The target is a phosphotransferase system EIIB component type 2/3 domain-containing protein from Bacillota.

Target sequence: MNRKPLVLVVCGAGTLTSVIASQGVEQGLKKRGITDVEIKVGRLDDIGRYADRITVLVASMNIRQKYDFPVINAISFLTGDEDGQERVVDKVADILKNK

Starting nanobody, numbered sequentially along the chain: EVQLVESGGGLVQAGGSLRLSCAASGFTSDLSVDGWYRQAPGKQRVVVASINIRGKGFYPDSVKGRFTISRDNAKNTVYLQMNSLKPEDTAVYYCAKALIYGDDVDEHWGQGTQVTVSS

Predicted starting complex, target first:
Amino acid sequence: MNRKPLVLVVCGAGTLTSVIASQGVEQGLKKRGITDVEIKVGRLDDIGRYADRITVLVASMNIRQKYDFPVINAISFLTGDEDGQERVVDKVADILKNK
Amino acid sequence: EVQLVESGGGLVQAGGSLRLSCAASGFTSDLSVDGWYRQAPGKQRVVVASINIRGKGFYPDSVKGRFTISRDNAKNTVYLQMNSLKPEDTAVYYCAKALIYGDDVDEHWGQGTQVTVSS
Repeated sequence: MNRKPLVLVVCGAGTLTSVIASQGVEQGLKKRGITDVEIKVGRLDDIGRYADRITVLVASMNIRQKYDFPVINAISFLTGDEDGQERVVDKVADILKNK
Repeated sequence: EVQLVESGGGLVQAGGSLRLSCAASGFTSDLSVDGWYRQAPGKQRVVVASINIRGKGFYPDSVKGRFTISRDNAKNTVYLQMNSLKPEDTAVYYCAKALIYGDDVDEHWGQGTQVTVSS
């Protein structure tokens, strides 16, 4: 089944930090002309629910579990590191372009 | 031990305002993202405000323009100013602190304070 790419944005037990990261990723992708994408905010428990759909997992924390999809650390959105933020969006964009 | 204590909840009429406070203690790092969750009866707990290390606030569309998060680092206190309150804002509000240690984040939250908005 060919579905829109899914970017799942997660953090630990809550979603406090993933709201920040998801807004930053969405804006950064729009600036690069990438809008045909689904962006969801979730908890670690949601990874299993979406595992067959995830194109890239963006996490505002260290993820130690291994998955079949790329995992990008997005703590730069929490710290305000603008260069780091650009690097995160570039990594996500590259993954979305390469399918 | 990290402790977060909310205050400032209560009963308010629709259209009114409340300011919540969250006093934090028991940590050795000042690098944190702070925020507020709410949980309405029968609903999941959701984020209504976050503030990053540099002091920039982030909000979901449901409260954007009505809620404002702020932080006083000297007092280790985080505030949520809630304006133009609606009955749908009725919930238990929890403050939260996500402590940042390199690439790791350690998230803590308080016991909650009730906000009730009457029509």

All structures and binding effects here are computed, not measured.

The first round edits the binder's Asn52 to Asp, Ile53 to Thr and Arg54 to Lys in CDR2, and Asp103 to Gly in CDR3. In prediction, this variant looks like a better binder than the start, and it becomes the parent. Thr53 trades packing for extra hydrogen bonds to the backbone of target Leu78 and Thr79, while Asp52 only grazes Leu78 and Lys54 keeps target Gly80. Gly103 preserves a backbone hydrogen bond with target Asn62. No single edit can take the credit.

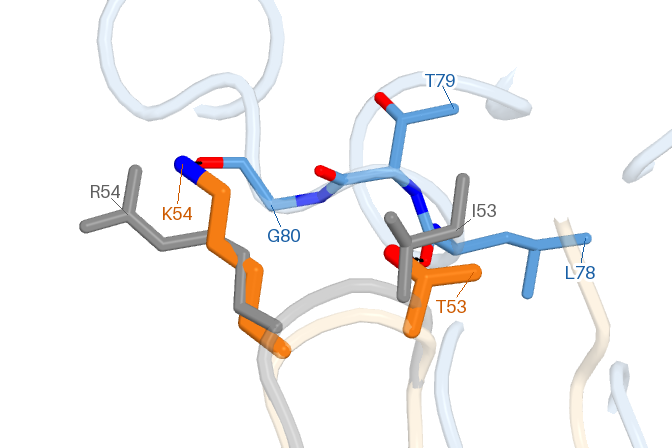
Ile53 to Thr and Arg54 to Lys, with old side chains gray, new ones orange, and target Leu78, Thr79 and Gly80 blue. Each close-up shows one of several predicted models, with close polar atoms joined by dashes; the text counts only contacts that most of the models share.

Were the binder to take on Asp52 to Asn, Thr53 to Val and Val105 to Leu, the predicted result would be improved binding. All three carry forward. Asn52 regains target Leu78, and Val53 rests against Leu78 and Thr79. In CDR3, the longer Leu105 reaches target Thr17 and Leu78, which valine only brushes. Fuller burial of the hydrophobic Leu78 is a plausible reason.

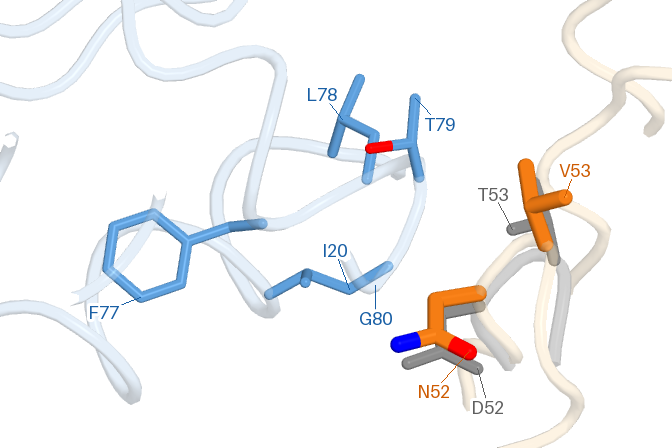
Thr53 to Val and Asp52 to Asn beside target Phe77, Leu78 and Thr79.

With Val33 to Met, Gly103 to Asn and Glu107 to Ile, the binder is expected to bind far less avidly, so the parent stays. The variant cannot be placed reliably. In the parent, CDR1's Val33 nestles among target Leu16, Thr17, Ile20 and Leu78, where methionine may be too long.

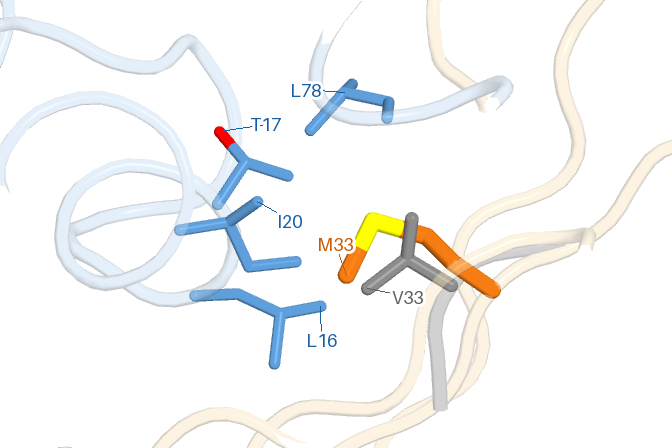
Val33 to Met among target Leu16, Thr17, Ile20 and Leu78.

Editing Asp34 to Gln and Gly35 to Ala in CDR1, with Ile51 to Arg in CDR2, produces much looser predicted binding than the parent's. These positions hardly meet the target before or after. However, binder Val47 and Ser50 lose contacts with target Leu16 as binder Ala98 gains one, suggesting an indirect shift in seating.

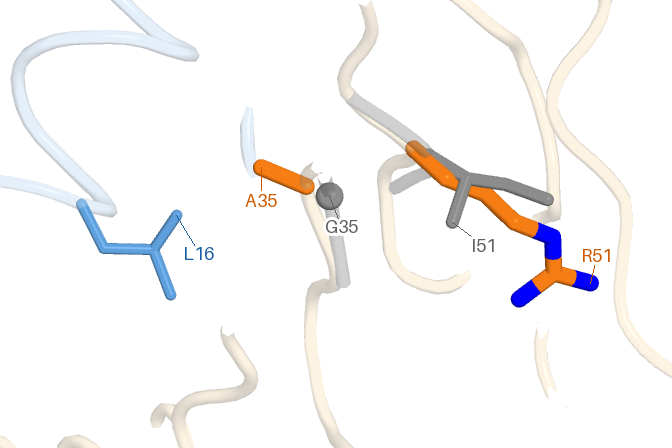
Gly35 to Ala and Ile51 to Arg with target Leu16, the old binder laid onto the new pose.

When it comes to Val53 to Thr and Glu107 to Tyr, predicted binding gets worse. Tyr107 exchanges a hydrogen bond to target Gly14 for packing against Cys11, Gly14 and Leu16 and hydrogen bonds to Thr17. Thr53 adds hydrogen bonds but stops packing against target Leu78, and binder Lys54 loses its bond to target Gly80. With so much gained, the contacts do not readily explain the result.

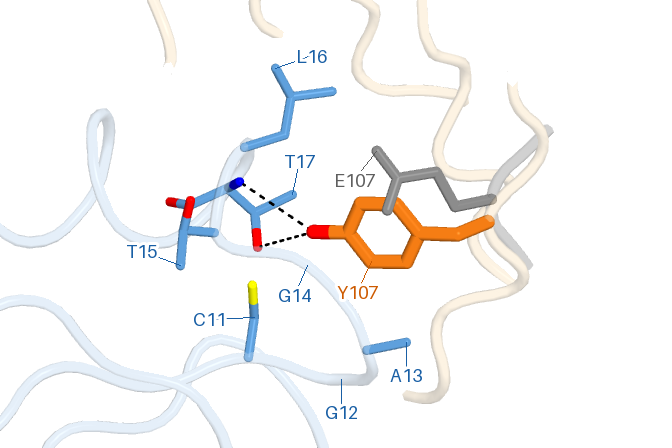
Glu107 to Tyr beside target Cys11, Gly14, Leu16 and Thr17.

The next round's variant, Asp106 to Glu with Glu107 to Arg, looks like a better binder in the model and becomes the parent. Position 106 makes no lasting contact either way. Arg107 leaves target Gly14 to lie against Ala13 and hydrogen-bond to its backbone, a natural partner for arginine's donor groups. Nearby, binder Ser50 gains packing with target Leu16, and Leu105 with target Gly12, though framework Val47 loses some.

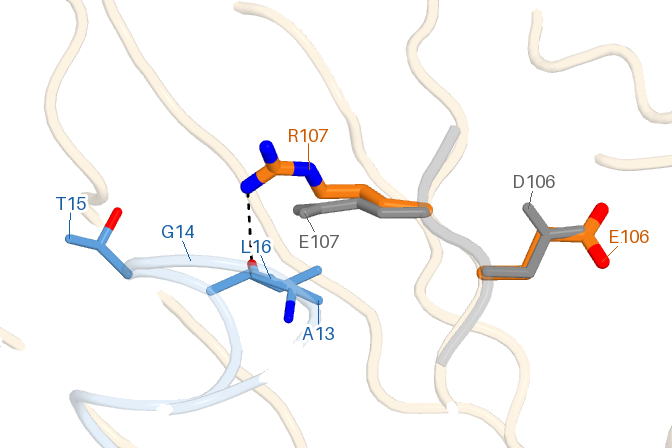
Glu107 to Arg and Asp106 to Glu with target Ala13 through Leu16.

Were the binder to take on Val53 to Ile and Leu105 to Val, the result would be a large predicted loss of binding. Ile53 keeps the same partners, whereas Val105 loses target Gly12 and Leu78 and retains only Ala13. The shortened side chain at 105 is the likelier cause.

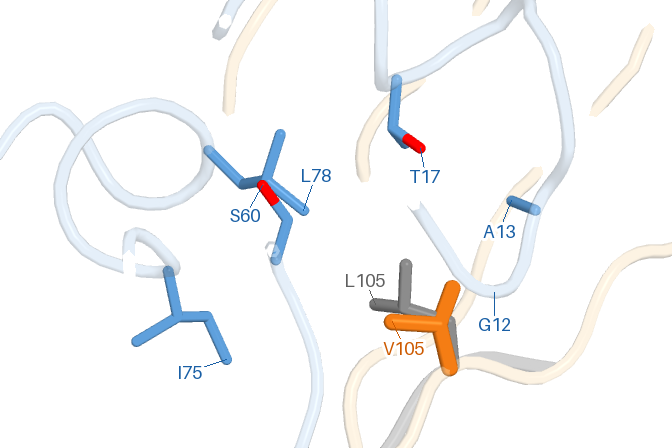
Leu105 to Val near target Gly12, Ala13 and Leu78.

With Leu31 to Asn, Gly102 to Gln and Asp104 to Tyr, the modelled binder may well bind more avidly, and all three edits carry forward. None of the new residues holds a steady contact. Position 102 gives up a backbone hydrogen bond to target Asn62, position 104 a salt bridge to target Arg64, and Val53 its packing against target Leu78. The contacts leave this gain unexplained.

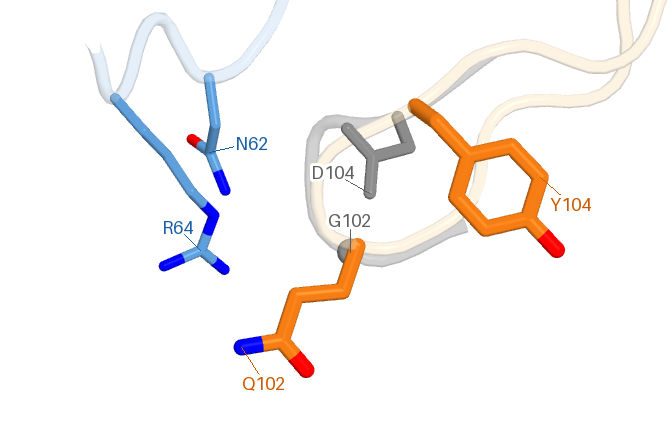
Asp104 to Tyr and Gly102 to Gln with target Asn62 and Arg64.

Editing Gly35 to Pro, Gly103 to Tyr and Arg107 to Lys produces far looser computed binding than the parent's. No trustworthy pose emerges to show whether the bonds to target Asn62 and Ala13 survive. Proline could distort the binder's backbone beside target Leu16, but the edits cannot be separated.

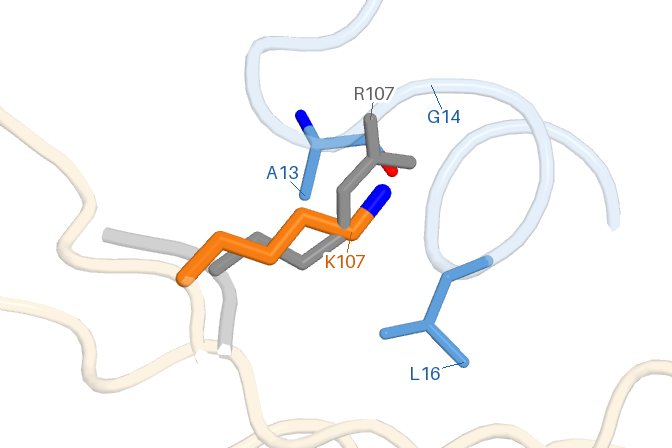
Arg107 to Lys near target Ala13, Gly14 and Leu16, laid onto the parent's pose.

As for Lys54 to Arg and Gln102 to Gly, predicted binding gets worse. Either basic residue lies against target Gly80, and position 102 has no stable partner in either form. Binder Leu105 slips off target Thr17, but the edited residues' own contacts offer no explanation.

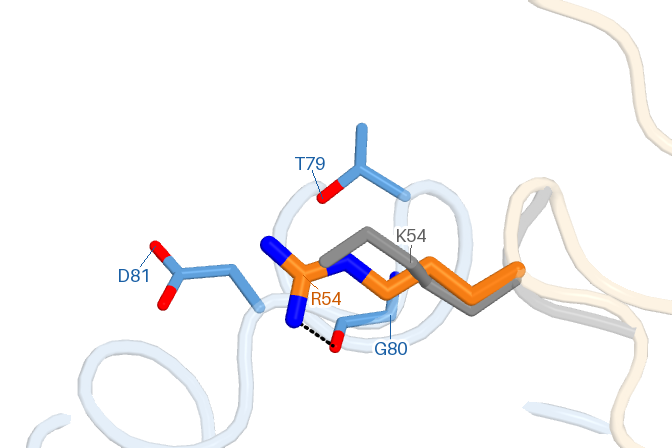
Lys54 to Arg beside target Thr79, Gly80 and Asp81.

The variant with Val53 to Ala, Leu99 to Ile and Arg107 to Met is predicted to be a far worse binder than the parent. Ala53 keeps valine's partners, and position 99 stays out of steady contact. Met107 touches target Ala13 and Leu16, but its side chain cannot donate arginine's hydrogen bond. That loss may contribute, despite added packing from binder Val47 and Ile100.

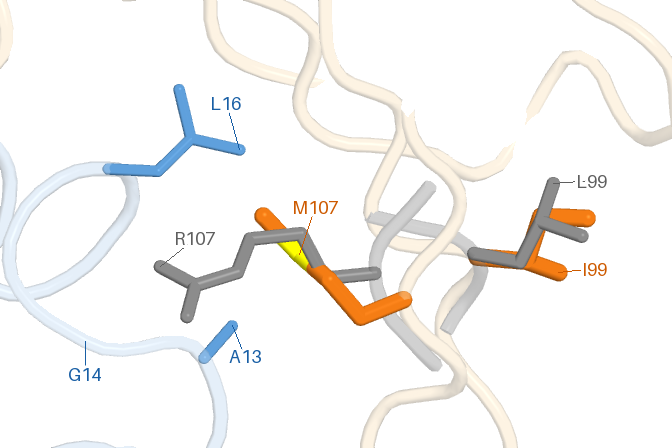
Arg107 to Met and Leu99 to Ile with target Ala13, Gly14 and Leu16.

Were the binder to take on Ile51 to Phe, Val53 to Ala and Leu105 to Val, computed binding would fall sharply. The pose is too uncertain to read. Valine probably cannot span target Gly12, Ala13, Thr17 and Leu78 as the parent's Leu105 does, though the other edits may also hurt.

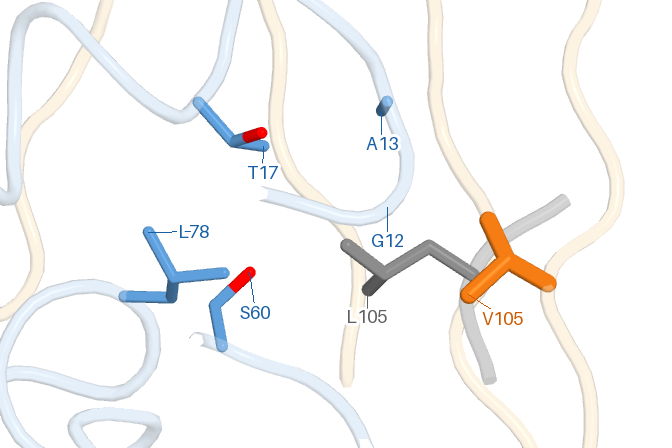
Leu105 to Val near target Gly12, Ala13, Thr17 and Leu78, laid onto the parent's pose.

With Val53 to Ile, Tyr104 to Asp, Leu105 to Ile and Arg107 to Glu, the binder is expected to bind much less avidly. Ile53 restores packing with target Leu78, and Asp104 the salt bridge to target Arg64. But Ile105 abandons target Gly12, Ala13 and Leu78 for Ser60 and Met61, and Glu107 moves from target Ala13 to Gly14 and Leu16. Branching close to the backbone seems to suit position 105 poorly.

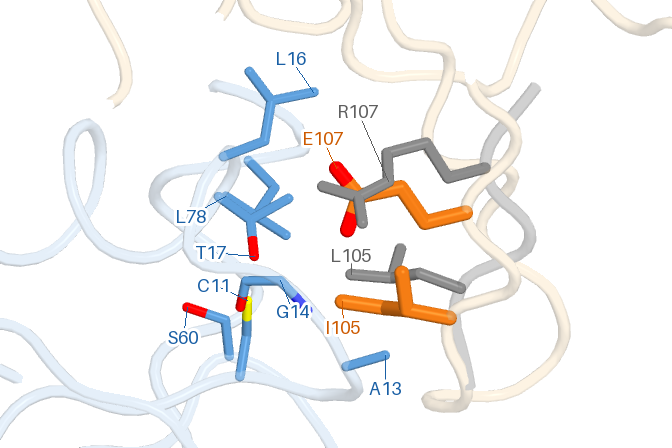
Leu105 to Ile and Arg107 to Glu near target Ala13, Gly14, Ser60 and Leu78.

Editing Phe58 to Tyr and Leu105 to Tyr produces looser predicted binding than the parent's. In CDR2, Tyr58 keeps target Ile20 and adds Gln23. Tyr105 loses target Thr17 but hydrogen-bonds to Ser60. The new bonds may not repay the cost of fitting a larger, more polar side chain.

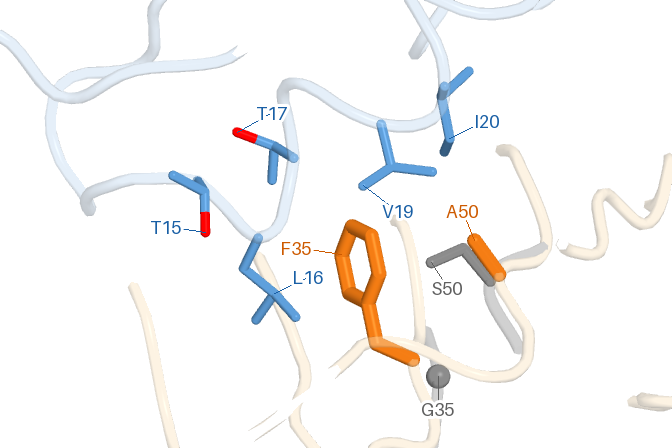
Ser50 to Ala and Gly35 to Phe near target Thr15, Leu16 and Ile20.



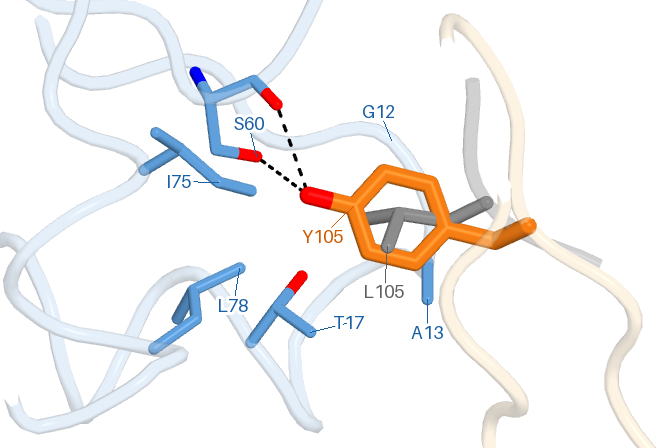
Leu105 to Tyr near target Thr17, Ser60 and Leu78.

When it comes to Ser50 to Phe, Asn52 to Pro, Tyr59 to Arg and Gly103 to Ser, predicted binding gets far worse. No dependable pose results. Phenylalanine lacks the hydroxyl with which Ser50 bonds to the backbone of target Leu16, and proline may bend CDR2 beside target Leu78. A separate round on the same parent, just before the two tyrosine edits, combines Gly35 to Phe with Ser50 to Ala and also gives far weaker predicted binding and no dependable pose. It removes the same hydroxyl and may crowd target Leu16.

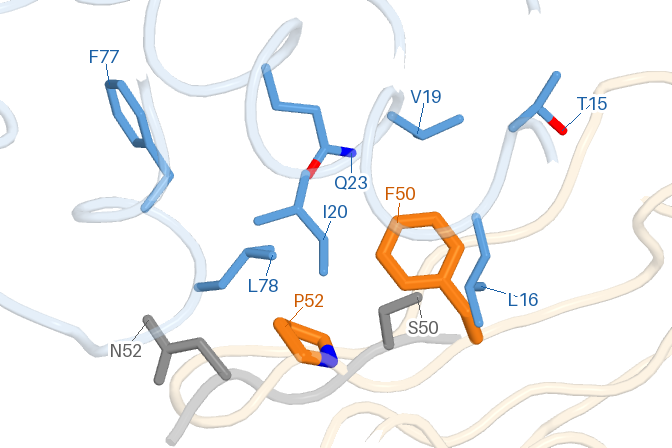
Ser50 to Phe and Asn52 to Pro near target Leu16, Ile20 and Leu78.

The best design is the parent from the eighth round, predicted to bind far better than the start, with a confidently modelled interface. It carries Leu31 to Asn, Ile53 to Val, Arg54 to Lys, Gly102 to Gln, Asp103 to Gly, Asp104 to Tyr, Val105 to Leu, Asp106 to Glu and Glu107 to Arg.

Its sequence: EVQLVESGGGLVQAGGSLRLSCAASGFTSDNSVDGWYRQAPGKQRVVVASINVKGKGFYPDSVKGRFTISRDNAKNTVYLQMNSLKPEDTAVYYCAKALIYQGYLERHWGQGTQVTVSS

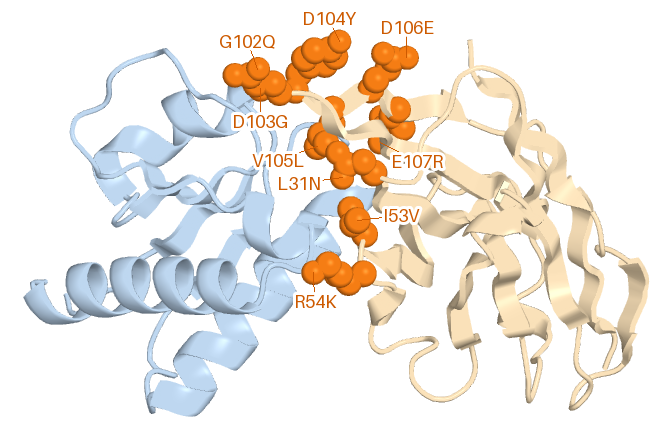
The final complex, with the target pale blue, the binder pale orange and changed side chains as orange spheres.

The predictions favor a binder that covers target Leu16, Ile20 and Leu78 with compact side chains at Val33, Ser50 and Asn52, flanked by aromatic Tyr37 and Phe58. The hydroxyls of Tyr37 and Ser50 bond to the backbone of target Leu16, while the binder's backbone at 53, 59 and 103 bonds to target Leu78, Gln23 and Asn62, respectively. In CDR3, the favored set is glycine at 103, leucine at 105 to bridge target Gly12, Ala13, Thr17 and Leu78, and arginine at 107 against target Ala13.

The predictions disfavor variants that enlarge binder positions 33, 35 or 51, remove the Ser50 hydroxyl, or put valine, isoleucine or tyrosine at 105. All of these lessons come from combined edits, and added hydrogen bonds or a salt bridge do not by themselves signal better predicted binding.